Mutations in a nanobody designed against the bacterial metal-binding protein ZinT

The nanobody (VHH) covered a surface of ZinT made up of a helix bearing charged and aromatic side chains, several neighbouring loops, and a small part of a β-sheet.

Target sequence: MVTGCTSKTQTNTSNTATTTSQTEQPQLTTFEDTQVSDRALSDWEGSWKSIYPYLKSGALDSVFKEKAKKSSDKNFEEYKKYYSVGYKTTTEKIDIYKDKISFYTDNHWQNGSYQYVGYKILTYESGSKGVRYLFSKIAGDELAPTSVQFSDHLIQSEKSAHFHLFFGNESHDELLKEMDNWPTYFPSSASESSIVHDLLHH

Starting binder sequence: EVQLVESGGGLVQAGGSLRLSCAASGFTFSYSAMGWYRQAPGKQRVVVASISSRGSTDYPDSVKGRFTISRDNAKNTVYLQMNSLKPEDTAVYYCAKFGLFPSPDFHWGQGTQVTVSS

All structures and outcomes were computed rather than measured, with binding changes reflecting how a structure prediction model rated each variant's interface. Each variant was built on, and compared with, the best design so far, called the incumbent. Mutations always refer to the binder, and numbering runs sequentially along each chain rather than by an antibody scheme.

(1) After G99→W in CDR3, the binder was predicted to hold the target far more loosely than the starting design did. Glycine had only grazed target Y82, and with tryptophan the binder could not be placed reliably. The indole may have been too bulky for this part of the loop. The starting design remained the incumbent.

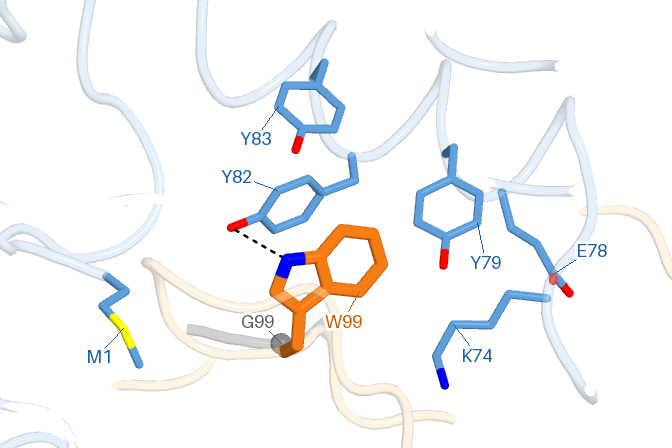
G99→W, with the old side chain in gray, the new one in orange, and target residues including E78, Y79 and Y82 in blue. Here and below, any dashes link polar atoms that lie close in one sampled model; a bond that most other predictions lack is treated as absent in the text.

(2) Predicted binding after S56→D in CDR2 and L100→D in CDR3 was stronger. S56 had brushed target K88, whereas D56 had no steady partner. L100 had rested against target E125 and M179; D100 kept the M179 contact but brought its negative charge close to that of E125. Elsewhere, binder Y31 gained a hydrogen bond to target K177, and binder F98 met target Y82. The aspartates' own contacts did not explain the gain, and neither could be credited alone. Both were carried forward.

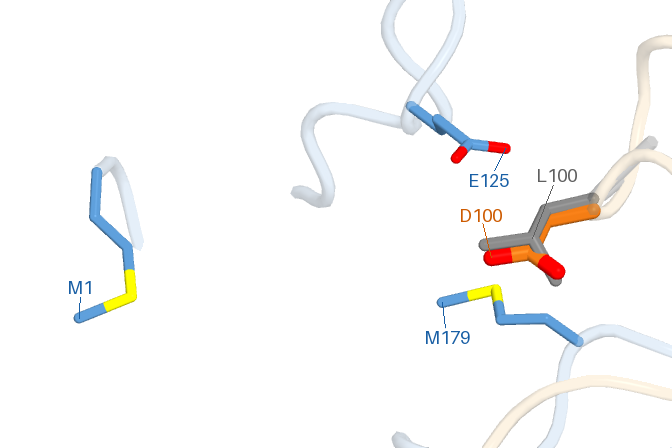
L100→D with target E125 and M179.

(3) Under S53→I in CDR2 and S103→I in CDR3, computed affinity fell sharply. S53 had made side-chain and backbone hydrogen bonds with target D180, and S103 a backbone hydrogen bond with target Y82. The variant gave no dependable complex. Isoleucine lacks a hydroxyl to offer a carboxylate and adds bulk beside the backbone, so either mutation could have been responsible. Both were dropped.

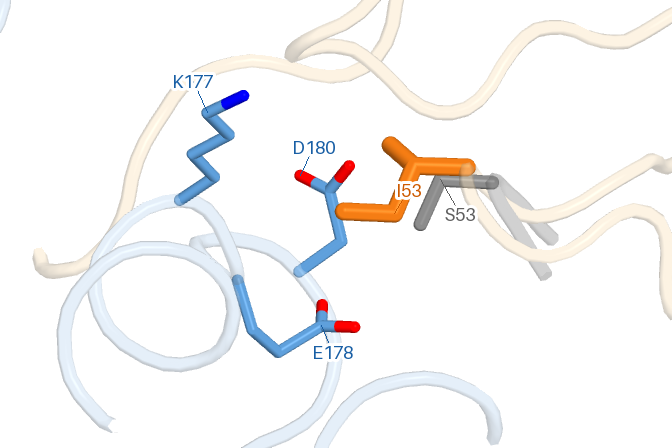
S53→I with target K177, E178 and D180.

(4) D100→V with S103→M made the modelled binder bind much worse. V100 lay against target E125 and M179, while M103 kept the backbone hydrogen bond to target Y82 and reached S126. Binder Y31 gained contact with target M179 but lost its hydrogen bond to K177, and binder V47 and F98 parted from target K81 and Y82, respectively. These scattered losses suggested a shift in the interface that outweighed any relief of charge repulsion. The incumbent stood.

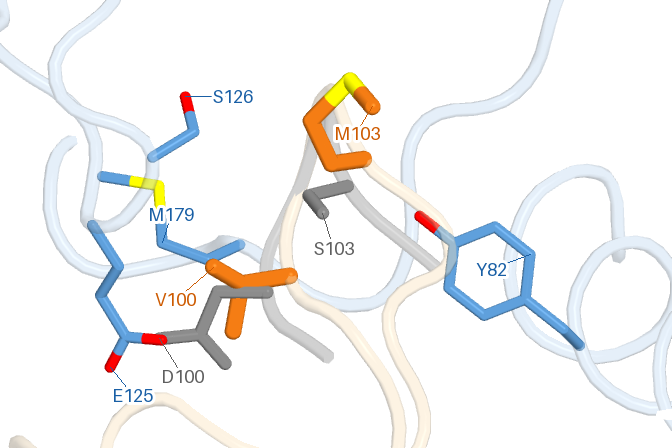
D100→V and S103→M with target Y82, E125, S126 and M179.

(5) With F98→W swapped into CDR3, the design ended up a far weaker predicted binder. Phenylalanine had lain across K81, Y82 and V85 of the target helix, and tryptophan left the binding mode unresolved. The space against the helix probably could not take the larger ring system. The mutation was discarded.

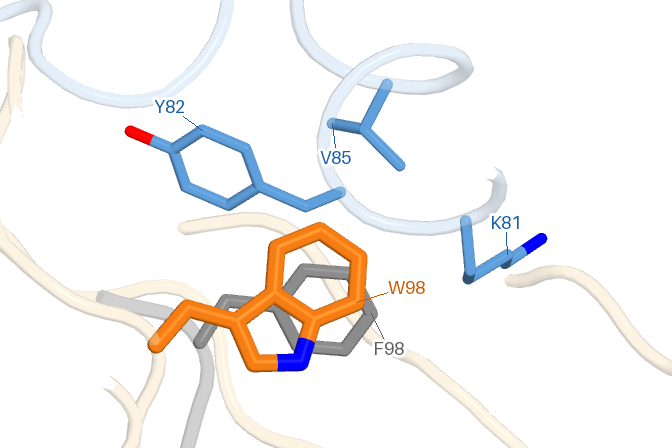
F98→W with target K81, Y82 and V85.

(6) F101→I in CDR3 was flagged for a large predicted loss of affinity. F101 had nestled among target Y124, H164, M179 and W182, its backbone hydrogen-bonded to that of M179. No trustworthy arrangement emerged with isoleucine, whose short, branched side chain presumably could not replace a flat ring among aromatic neighbours. F101 was retained.

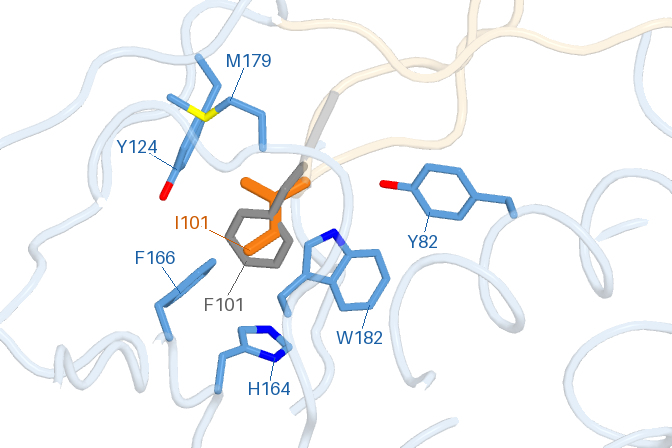
F101→I with target Y124, H164, M179 and W182.

(7) After R54→H in CDR2 and F101→Y, the binder was expected to hold on about as tightly as the incumbent. The salt bridges from R54 to target E170 and E178 gave way to a hydrogen bond with E178. Y101 kept the ring contacts with target Y124, H164 and W182 and the backbone bond to M179; it lost its packing against M179 but added a hydrogen bond to H164. Tyrosine thus appeared tolerable, although opposing effects of the two mutations could have cancelled. Neither was kept.

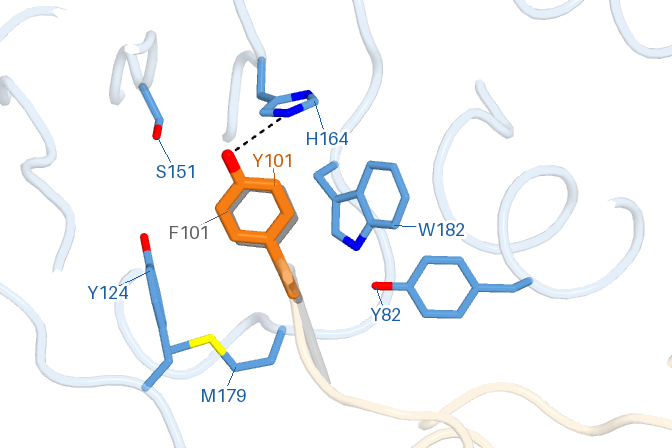
F101→Y with target Y124, H164, M179 and W182.

(8) Modelled binding after G99→L was about the same. In place of glycine's glancing contact, L99 made a backbone hydrogen bond to target Y82. Binder S53 gained a hydrogen bond to target E178, and binder D100 gained backbone bonds to target Y82 and E125, while binder F101 and P104 lost their packing against target M179 and K74, respectively. Gains and losses apparently balanced, and the incumbent was unchanged.

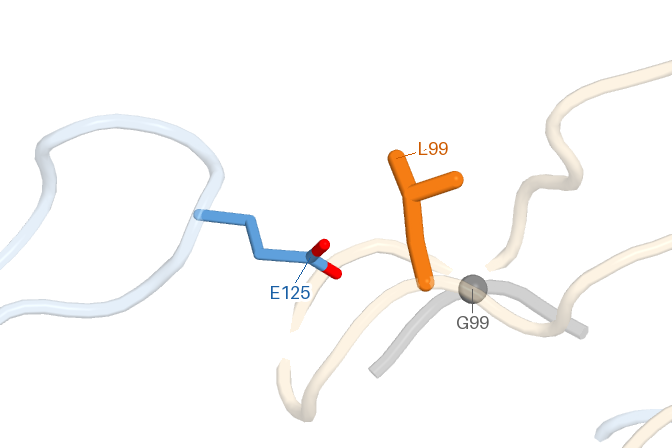
G99→L with target E125.

(9) Under F101→L, predicted affinity went down steeply. The ring that had sat among target Y124, H164 and W182 was gone, and the binder found no well-defined position. Taken with variant 6, this suggested that hydrophobicity alone was insufficient and that the pocket favored an aromatic ring. Leucine was not adopted.

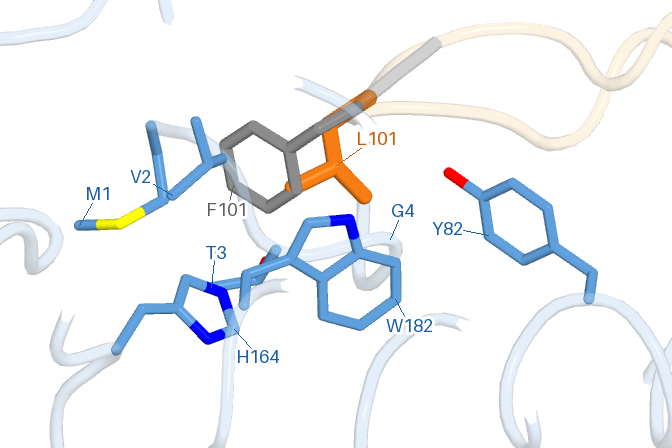
F101→L with target Y82, H164 and W182.

(10) K97→I, at the base of CDR3, made the binder bind much worse in the prediction. Lysine had formed a salt bridge with target E125, which isoleucine cannot do, and the resulting complex was too uncertain to interpret. The positive charge may also have made binder D100 easier to accommodate near E125. K97 stayed.

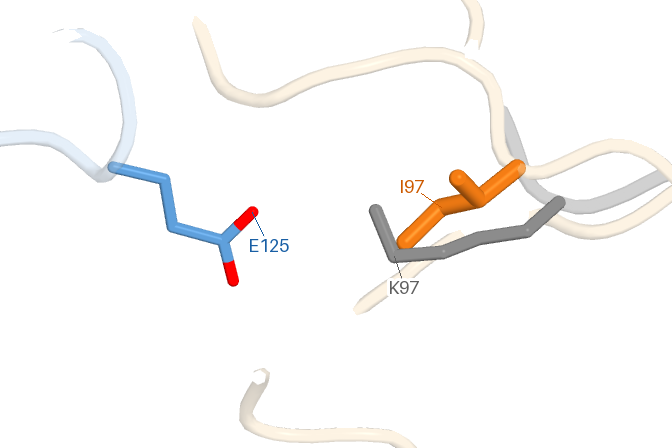
K97→I with target E125.

(11) Swapping in R54→M and, in CDR3, P102→F gave a far weaker computed binder. R54 had paired with target E170 and E178, and P102 had leaned on target Y124; the variant had no reliable placement. Lost charge pairing, an altered loop shape or the bulk of the new ring could each have contributed. Both mutations were set aside.

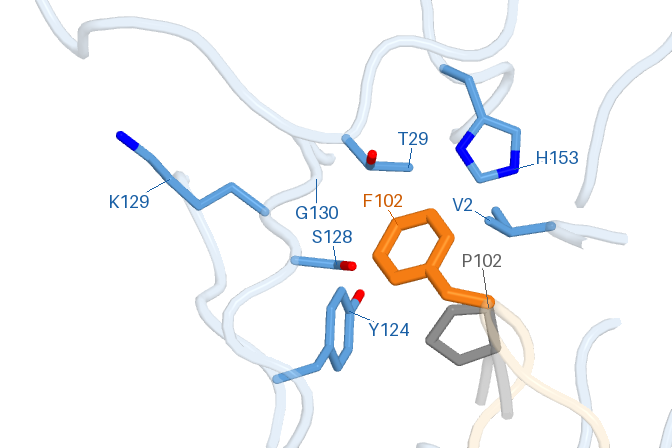
P102→F with target Y124, S128 and H153.

(12) For Y31→R in CDR1 with F101→D, the prediction signalled a large affinity loss. Y31 had lain against target K177 and hydrogen-bonded to it, and F101 had occupied the aromatic pocket. New contacts could not be assigned with confidence. Arginine beside a lysine and a carboxylate among aromatic rings were both plausible penalties, but their effects were not separated. The incumbent remained.

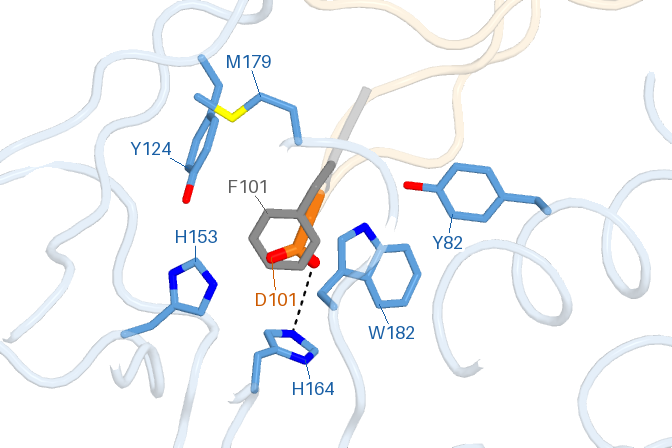
F101→D with target Y124, H153, H164 and W182.

(13) After D100→Y and D105→S in CDR3, the binder was predicted to hold on more loosely than the incumbent. Y100 replaced the like-charge approach to target E125 with packing and a backbone hydrogen bond, but neither it nor binder F101 packed against target M179 any longer. D105 had formed a salt bridge with target K74, which serine scarcely reached. These losses may have outweighed the new contacts, and the pair was dropped.

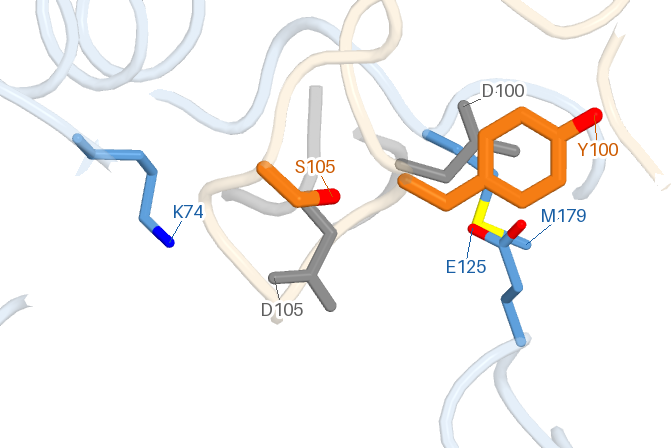
D100→Y and D105→S with target K74, E125 and M179.

(14) Computed binding after F98→L was stronger. Phenylalanine had touched target K81, Y82 and V85, whereas leucine touched only K81. Binder Y31 also lost its hydrogen bond to target K177, and framework V46 of the binder lost contact with target E77. The contacts therefore did not explain the gain, although, together with variant 5, it suggested that a smaller side chain fitted more easily against the helix. L98 joined D56 and D100 in the incumbent.

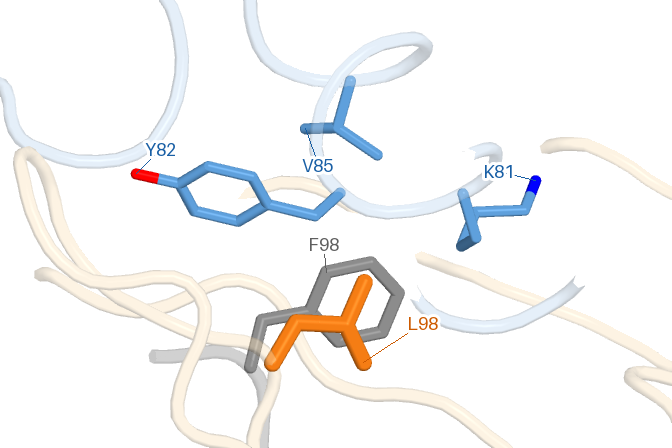
F98→L with target K81, Y82 and V85.

(15) Under L98→F and D100→L, which restored the starting residues at both positions, expected affinity went down. F98 added target V85 to the K81 contact, and L100 lay against target E125 and M179 with no charge conflict, while binder S50 lost its packing against target K81. The decline agreed with variant 14, so it could not establish a separate role for D100. The reversions were discarded.

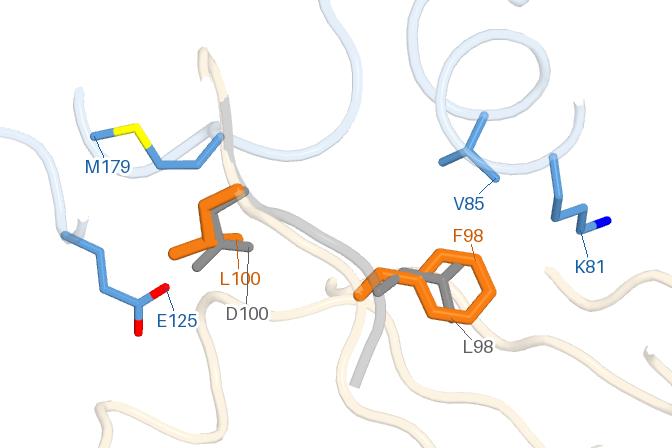
L98→F and D100→L with target K81, V85, E125 and M179.

(16) P102→Q made the modelled binder bind far better. Glutamine kept the contact with target Y124 and exchanged a backbone hydrogen bond to target Y82 for one to S126. Binder S103 also lost its backbone bond to Y82, while binder D100 gained one. Binder F101 traded packing against target M179 for contacts with the strand residues S151 and F166, and binder P104 no longer packed against target K74. Removing proline's constraint may have let the loop seat F101 deeper in its pocket. Q102 was carried forward.

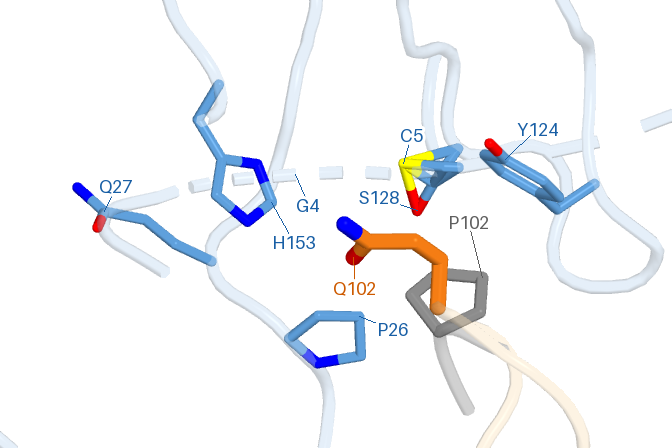
P102→Q with target Y124, S128 and H153.

(17) With G99→V swapped in, the design ended up a weaker predicted binder. Valine pressed against target E125, whereas glycine had skimmed target Y82. Binder Y31, Q44 and V46 picked up contacts with target E174, N75 and E77, respectively, but binder S53 lost its hydrogen bonds to target D180 and binder R54 its salt bridge to target E178. Because leucine had been tolerated, albeit in an earlier incumbent, branching next to the backbone was a likelier cause than size alone. G99 was retained.

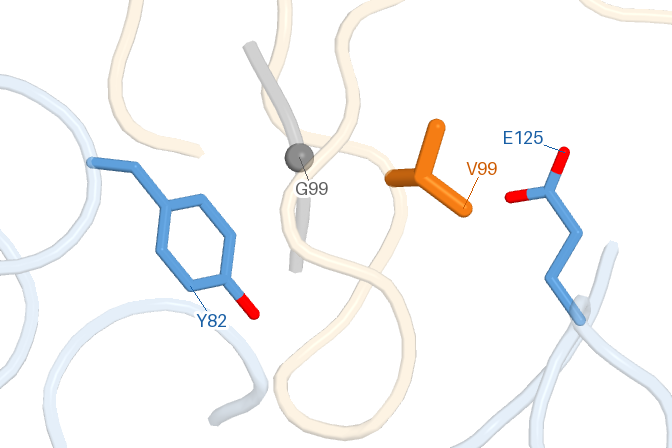
G99→V with target Y82 and E125.

The best design overall was variant 16, which carried S56→D, F98→L, L100→D and P102→Q and was predicted to bind far better than the starting design.

Final binder sequence: EVQLVESGGGLVQAGGSLRLSCAASGFTFSYSAMGWYRQAPGKQRVVVASISSRGDTDYPDSVKGRFTISRDNAKNTVYLQMNSLKPEDTAVYYCAKLGDFQSPDFHWGQGTQVTVSS

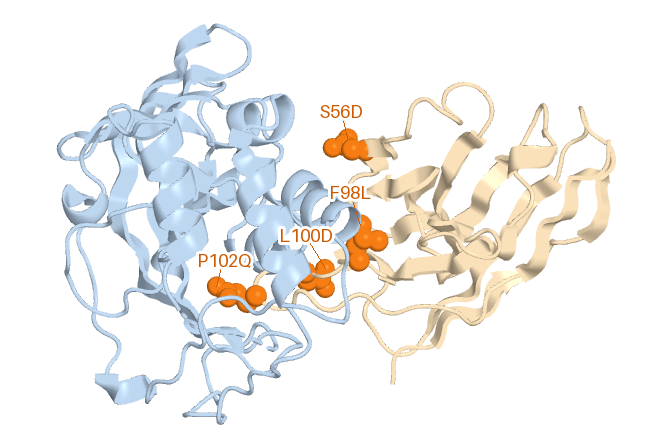
The final complex, with the target in pale blue, the binder in pale orange, and side chains that differ from the start as orange spheres.

The predictions favored a binder whose CDR3 placed an aromatic ring at position 101 among target Y124, H164, F166 and W182, with a lysine at 97 to pair with target E125. They preferred glutamine to proline at 102, and leucine to an aromatic residue at 98, beside target K81. Aspartates at 56 and 100 were favored as a pair, with their separate contributions unresolved. Around this core, binder S53 and R54 supplied a hydroxyl and a positive charge to target D180 and E178, while binder R45 and D58, never mutated, formed salt bridges with E78 and K81 on the target helix.

The predictions disfavored aliphatic residues at 101, isoleucine at 97, tryptophan at 98 or 99, and valine at 99. Variants that lost the hydrogen bonds from binder S53 to target D180 also fared poorly, although other changes accompanied that loss. Additional hydrophobic contact did not by itself improve predicted binding to this surface.